Mutating a nanobody against a helix-turn-helix protein

An arginine stands on a helix of the target, with a glutamate next to it and an isoleucine one turn away. The target is a helix-turn-helix domain-containing protein from Actinomycetes, possibly a single domain of it, and the binder is a nanobody of 119 residues.

Target sequence: MGTAEKFRMFEDLDEDLPDLLVKLRGKASHKQVAEVAGVRPIRIRELESGVDHPENLKTLGKVLKAYRVRLGVALPTSGR

Starting nanobody: QVKLEESGGGLVQAGRSLRLSCAASEHNPRLILWGWFRQAPGKERESVAVIFTRDGETSYADSVKGRFTISRDNAKKTLYLQMNSLKPEDTAVYYCAAQTKRSPVRLSWGQGTQVTVSS

All structures and binding effects described here are computed predictions, not measurements. In each step a script mutates the parent sequence, meaning the best design so far. Mutated positions always belong to the binder, whose variable loops are CDR1, CDR2 and CDR3.

Step 1 puts glutamine in place of Phe52 in CDR2 and leucine in place of Gln99 in CDR3. When these mutations are applied, contact with the target is predicted to weaken. Neither the starting design nor the variant can be placed reliably on the target, so no contacts explain the result.

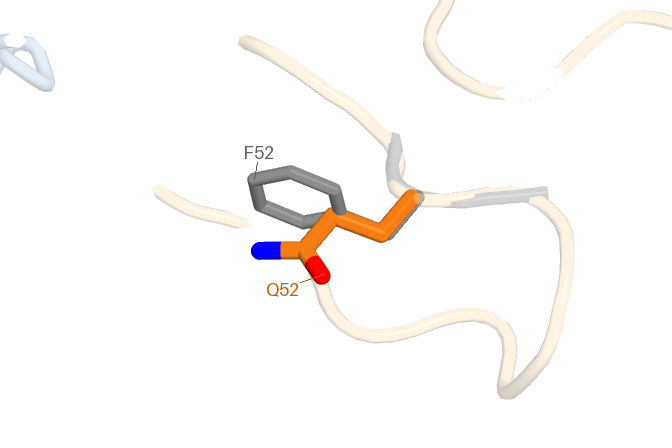
Glutamine in place of Phe52, with the old side chain gray and the new one orange; target residues, blue in close-ups, are too distant to appear here. Each close-up shows one of several predicted models, with close polar atoms joined by dashes; only those that persist from model to model count as bonds in the text.

Step 2 puts asparagine in place of both Asp55 and Glu57 in CDR2. Relative to the parent sequence, the variant is expected to bind worse. The loop gives up its negative charges, but with the binding geometry still uncertain, the cause stays open.

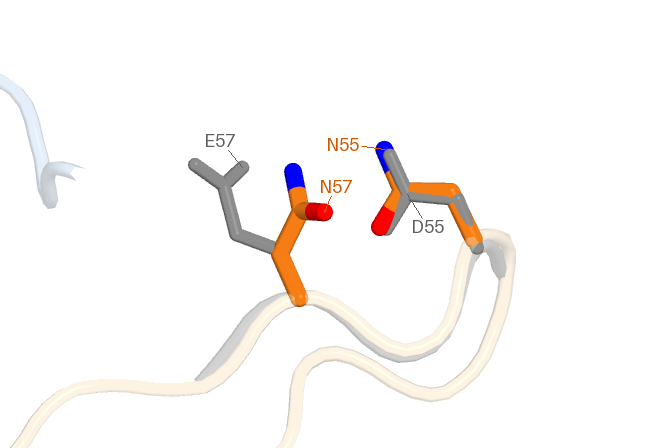
Asparagine in place of Asp55 and Glu57, with no target residue near enough to draw.

Step 3 puts glutamate in place of Leu33 in CDR1 and histidine in place of Ser103 in CDR3. Following these mutations, the nanobody is predicted to bind more weakly. There is again no dependable complex to interpret, and the starting design remains the parent sequence.

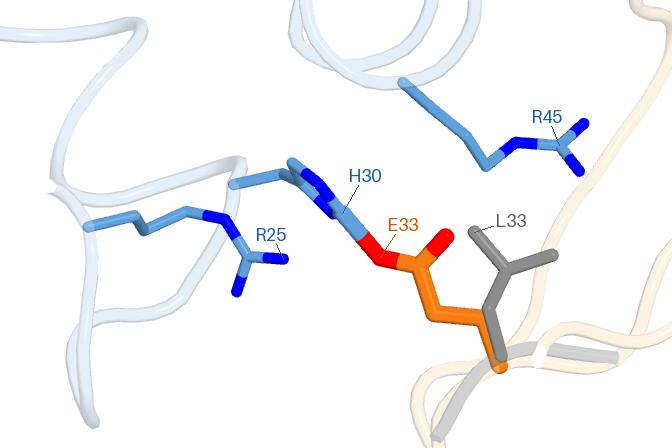
Glutamate in place of Leu33, with target Arg25, His30 and Arg45.

Step 4 puts leucine in place of Thr100 and arginine in place of Leu107, both in CDR3. The computed binding call is a gain, and both mutations are kept. The nanobody now takes up a defined position, with its Arg107 hydrogen bonding to the backbone of target Ser49 and Gly50, where a helix runs into a loop. Backbone carbonyls at a helix end often suit arginine's donor groups. Leu100 has no lasting contact, so arginine is the likelier contributor, though the step does not separate them.

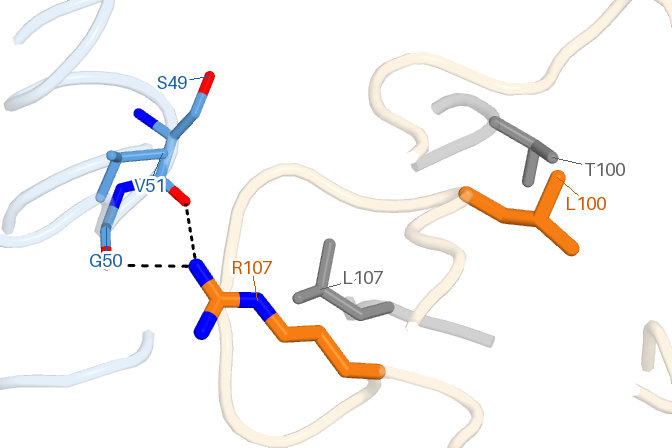
Arginine in place of Leu107 and leucine in place of Thr100, with target Ser49, Gly50 and Val51.

Step 5 puts phenylalanine in place of Arg106 and lysine in place of Arg107 in CDR3. With the parent sequence as the baseline, this lowers predicted affinity. Arg106 had formed a salt bridge with target Glu15, and Arg107 had held the target backbone; the variant has no reliable placement. Phenylalanine cannot make a salt bridge, and lysine lacks arginine's flat array of donors, so either change could be responsible.

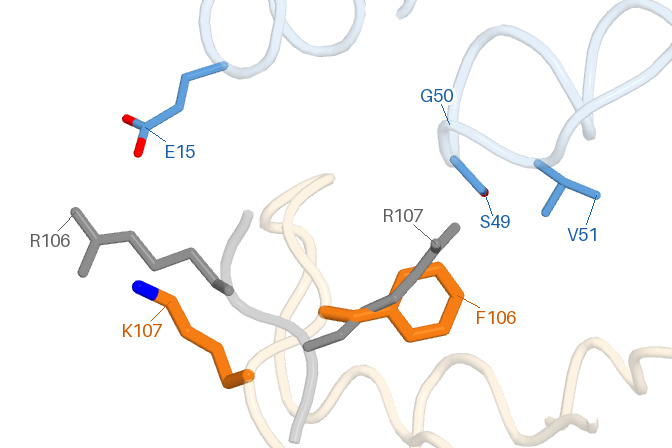
Phenylalanine in place of Arg106 and lysine in place of Arg107, with target Glu15, Ser49, Gly50 and Val51.

Step 6 puts tryptophan in place of Phe52 in CDR2. Modelled binding improves, and the mutation joins the parent sequence. Phenylalanine rested against target Ile42 and Arg45. Tryptophan keeps those contacts, extends along the helix to Glu46 and Ser49, and hydrogen bonds to Ser49. Its larger ring and ring NH plausibly account for the gain. Elsewhere, binder Ser47 meets target Asp52, while binder Val105 leaves target Glu15.

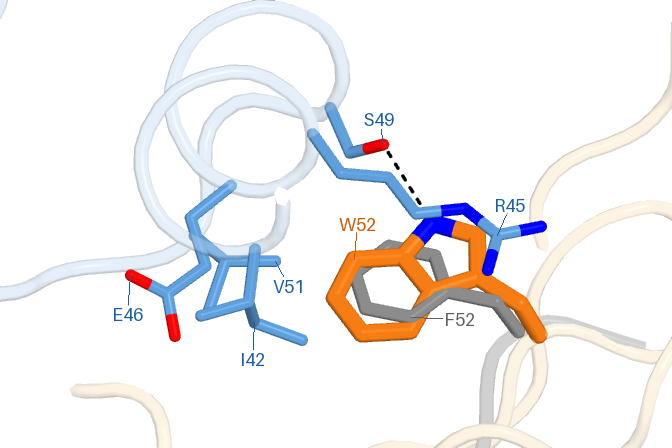
Tryptophan in place of Phe52, with target Ile42, Arg45, Glu46, Ser49 and Val51.

Step 7 puts tyrosine in place of Leu33 in CDR1 and glutamine in place of Arg107 in CDR3. When these are applied, contact with the target is expected to weaken sharply. Leu33 had only grazed target Ser49 and Val51, whereas Arg107 bonded to the backbone of target Ser49 and Gly50. The variant's position becomes uncertain. Losing the arginine is a plausible cause, but a poor fit for tyrosine cannot be excluded.

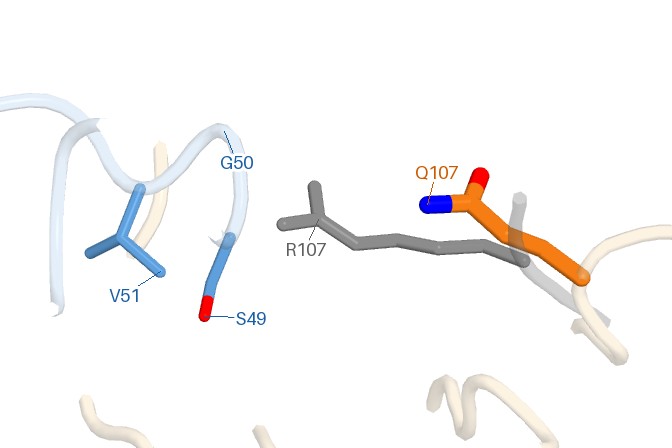
Glutamine in place of Arg107, with target Ser49, Gly50 and Val51.

Step 8 puts methionine in place of Trp34 in CDR1 and alanine in place of Val105 in CDR3. Relative to the parent sequence, this is predicted to bind better, and both mutations carry forward. Neither old residue had a persistent target contact; Met34 has none either, and Ala105 just brushes target Asp14. The benefit may be indirect: binder Arg102 now lies against target Val22 and Glu48, and binder Ser103 against target Glu15. Meanwhile, binder Ser47 releases target Asp52, and binder Ser59 sits less snugly against target Glu46.

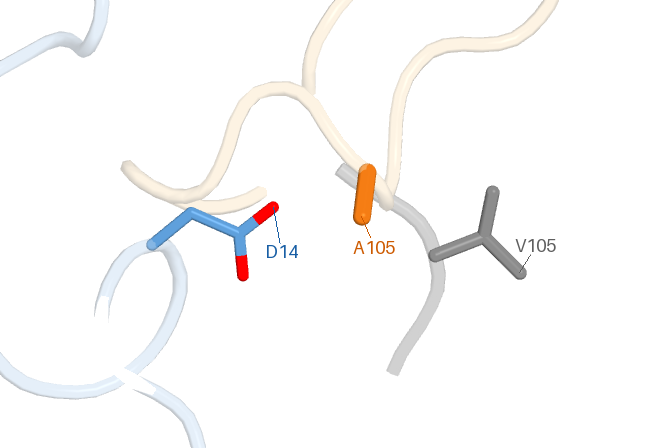
Alanine in place of Val105, with target Asp14.

Step 9 puts threonine in place of Ser103 and proline in place of Arg106 in CDR3. Following these mutations, the modelled nanobody binds much more weakly. Ser103 had bonded to the backbone of target Asp14 and leaned on Glu15, while threonine only skims target Asp19. Proline loses the arginine's salt bridge to Glu15 and makes no stable contact. Both the missing charge and a more constrained loop could contribute.

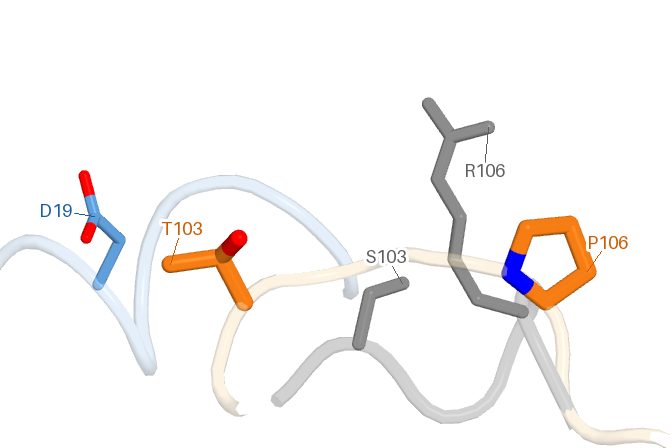
Threonine in place of Ser103 and proline in place of Arg106, with target Asp19.

Step 10 puts asparagine in place of Asp55 in CDR2 and glutamate in place of Arg106 in CDR3. The computed binding call is a large loss. The salt bridge from Asp55 to target Arg45 fades to a glancing contact, and the one from Arg106 to target Glu15 disappears. Glu106 finds no steady partner and may be repelled by this acidic stretch of the target. The cost cannot be divided between the mutations.

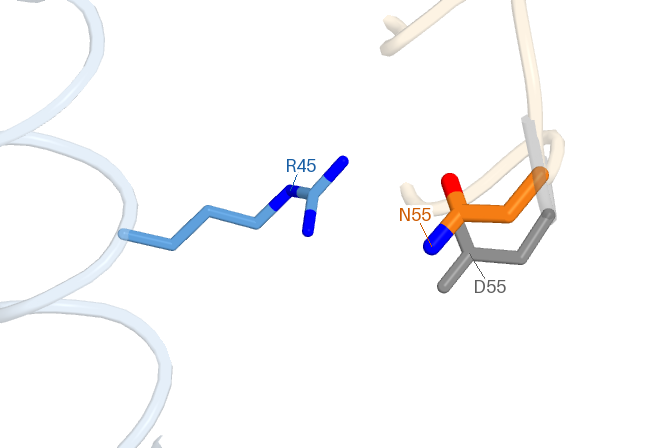
Asparagine in place of Asp55, with target Arg45.

Step 11 puts arginine in place of Ser59 in CDR2 and proline in place of Arg107 in CDR3. Against the parent sequence, this greatly lowers predicted affinity. Ser59 had fitted against target Ile42 and hydrogen bonded to Glu46, while Arg107 bonded to the backbone of target Gly50. No trustworthy complex emerges for the variant. Arginine may be too bulky for the serine's spot, and proline cannot donate a hydrogen bond.

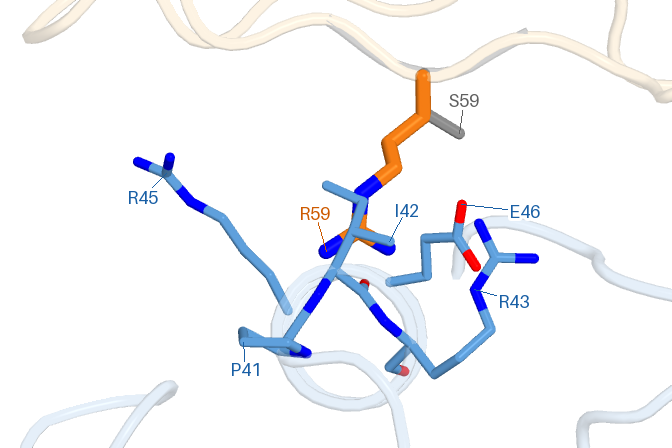
Arginine in place of Ser59, with target Pro41, Ile42, Arg43, Arg45 and Glu46.

Step 12 puts tyrosine in place of Trp52 in CDR2 and serine in place of Arg102 in CDR3. Predicted binding worsens. Tyrosine keeps contact with target Arg45 and a hydrogen bond to Ser49, but no longer covers Ile42 or Glu46. Ser102 trades the arginine's contacts with target Val22 and Glu48 for a hydrogen bond to Asp19. Binder Arg106 also loses its salt bridge to target Glu15, so the harm may lie in both loops.

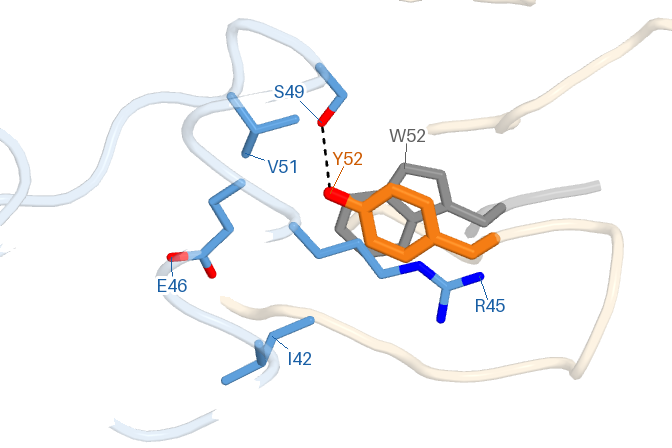
Tyrosine in place of Trp52, with target Ile42, Arg45, Glu46, Ser49 and Val51.

Step 13 pairs tyrosine in place of Trp52 with histidine in place of Arg102. When these are applied, modelled contact with the target weakens. Tyrosine reaches target Arg45 and Ser49 but again misses Ile42 and Glu46. Histidine leaves target Val22 and makes only faint contact with Asp19 and Glu48, and the bridge from binder Arg106 to target Glu15 breaks again. The shared tyrosine is a suspect, although both variants also lack Arg102.

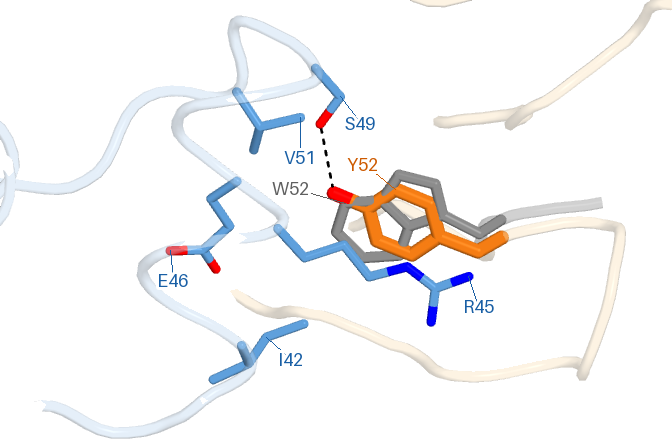
Tyrosine in place of Trp52, shown beside target Ile42, Arg45, Glu46, Ser49 and Val51.

Step 14 puts phenylalanine in place of Leu33 in CDR1 and arginine in place of Gln99 in CDR3. Relative to the parent sequence, the variant is expected to bind better, and it becomes the new parent. Where leucine hardly reached the target, the phenyl ring lies across Ser49, Gly50 and Val51. Gln99 had bonded to the backbone of target Ser49; arginine instead bonds to the backbone of Asp14 and forms a salt bridge with Glu15.

The nanobody also shifts, adding salt bridges from its Lys101 to target Glu15 and Asp19 and from its Asp62 to target Arg40, while its Arg102 leaves target Val22 and Glu48. Closer packing and better charge pairing may both help.

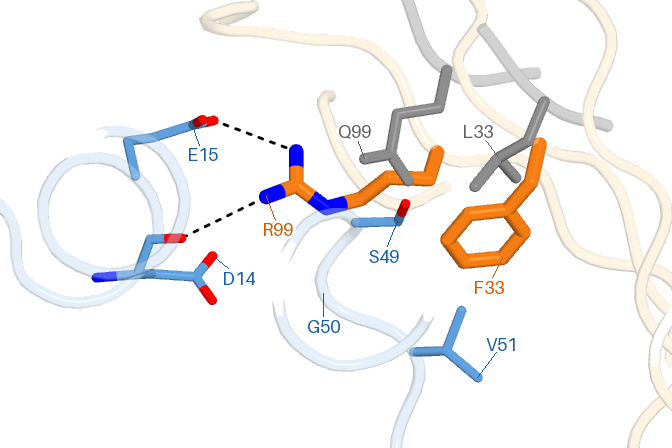
Phenylalanine in place of Leu33 and arginine in place of Gln99, with target Asp14, Glu15, Ser49, Gly50 and Val51.

Step 15 puts serine in place of Ile32 in CDR1 and valine in place of Glu57 in CDR2. With the parent sequence as the baseline, this lowers computed affinity. Position 32 loses only a marginal contact with target Ser49. Glu57 had lain against target Ile42 and Arg45 and paired with the arginine's charge, whereas the short, neutral valine scarcely reaches either, which seems the greater loss. The binder moves, and its Ser59 parts from target Ile42 and Glu46. New salt bridges from the binder's own Arg45 to target Asp14 and Glu15 apparently do not compensate.

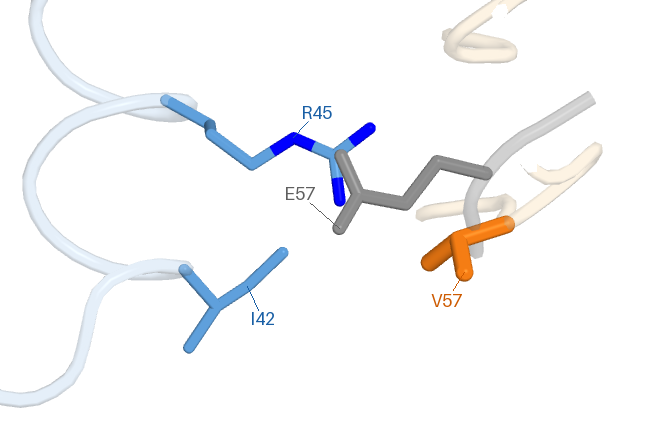
Valine in place of Glu57, with target Ile42 and Arg45.

Step 16 puts tyrosine in place of Trp52, this time alone. Predicted binding worsens greatly. Tyrosine touches target Arg45 and Ser49, hydrogen bonding to the serine and to the arginine's backbone, but gives up Ile42 and Glu46. The nanobody shifts, breaking links from its Asp62, Arg99 and Lys101 to target Arg40, Asp14 and Glu15, respectively. This suggests that tryptophan's breadth helps seat the whole interface in a way that an extra hydrogen bond cannot.

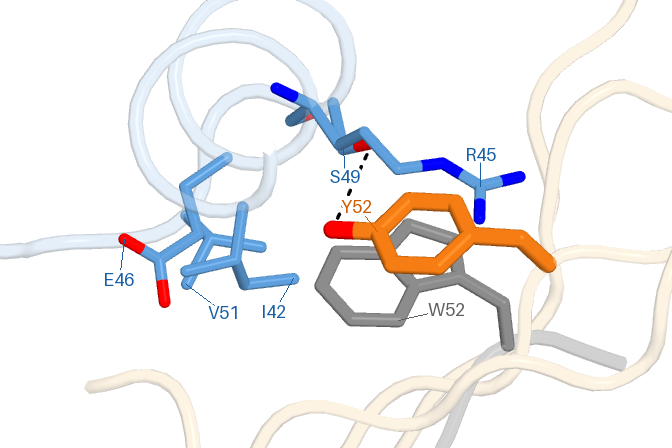
Tyrosine in place of Trp52, drawn with target Ile42, Arg45, Glu46, Ser49 and Val51.

Step 17 puts glycine in place of Ser59 in CDR2 and arginine in place of Ser103 in CDR3. Following these mutations, the nanobody is predicted to bind far more weakly. Arg103 forms salt bridges with target Asp16 and Asp19, where serine merely grazed Glu15. Glycine, however, loses the hydrogen bond to target Glu46 and most of the contact with Ile42. Binder Arg99 and Arg102 also lose backbone hydrogen bonds with target Asp14 and Glu15. The added salt bridges seem to be outweighed by these losses.

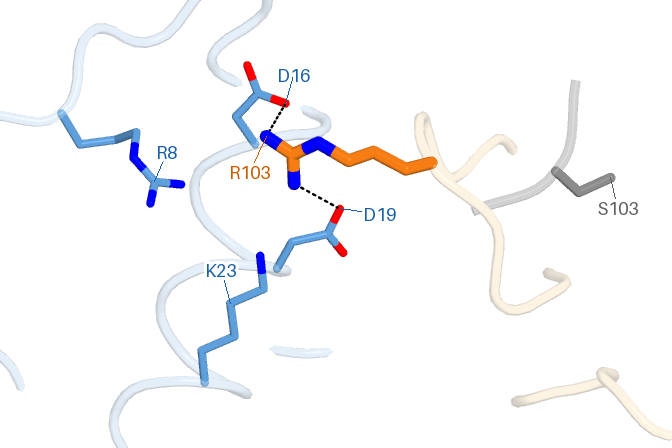
Arginine in place of Ser103, with target Arg8, Asp16, Asp19 and Lys23.

The best design overall comes from step 14 and is predicted to bind far better than the start, with a confidently modelled interface. Its new residues are Phe33, Met34, Trp52, Arg99, Leu100, Ala105 and Arg107.

Final nanobody: QVKLEESGGGLVQAGRSLRLSCAASEHNPRLIFMGWFRQAPGKERESVAVIWTRDGETSYADSVKGRFTISRDNAKKTLYLQMNSLKPEDTAVYYCAARLKRSPARRSWGQGTQVTVSS

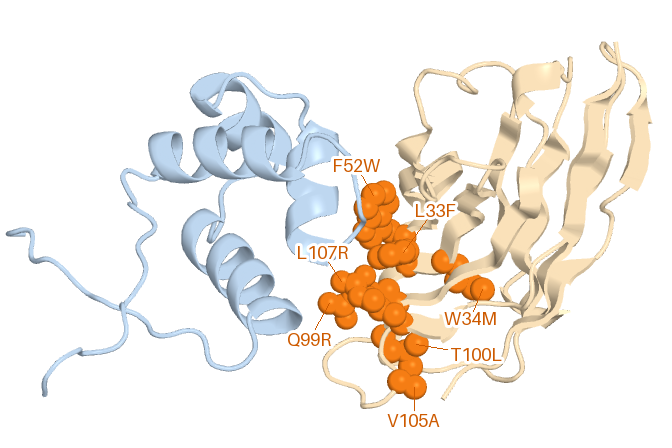
The whole final complex, with the target pale blue, the binder pale orange and side chains that differ from the start as orange spheres.

The predictions favor a binder that covers the target helix from Ile42 to Ser49 with a broad aromatic ring. Tryptophan at binder position 52 is the best-supported choice, outperforming both phenylalanine and tyrosine in single mutations. The other preferences rest on paired mutations and modelled contacts. They include acidic side chains at 55 and 57 for target Arg45, a small hydroxyl side chain at 59 for target Glu46, and phenylalanine at 33 over target Ser49 to Val51. Binder Val50 also meets target Val51, and framework Asp62 pairs with target Arg40, although binder Lys65 brings a like charge near that arginine.

In CDR3, the predictions favor long, positive side chains. Arg99, Lys101, Arg102, Arg106 and Arg107 engage the target's acidic run from Asp12 to Asp19, and Arg107 also holds the backbone of target Gly50. Extra salt bridges do not guarantee a predicted gain when established contacts are lost alongside them. The models argue against shrinking the ring at 52, neutralizing 55 or 57, putting glycine or arginine at 59, and replacing the arginines at 106 and 107.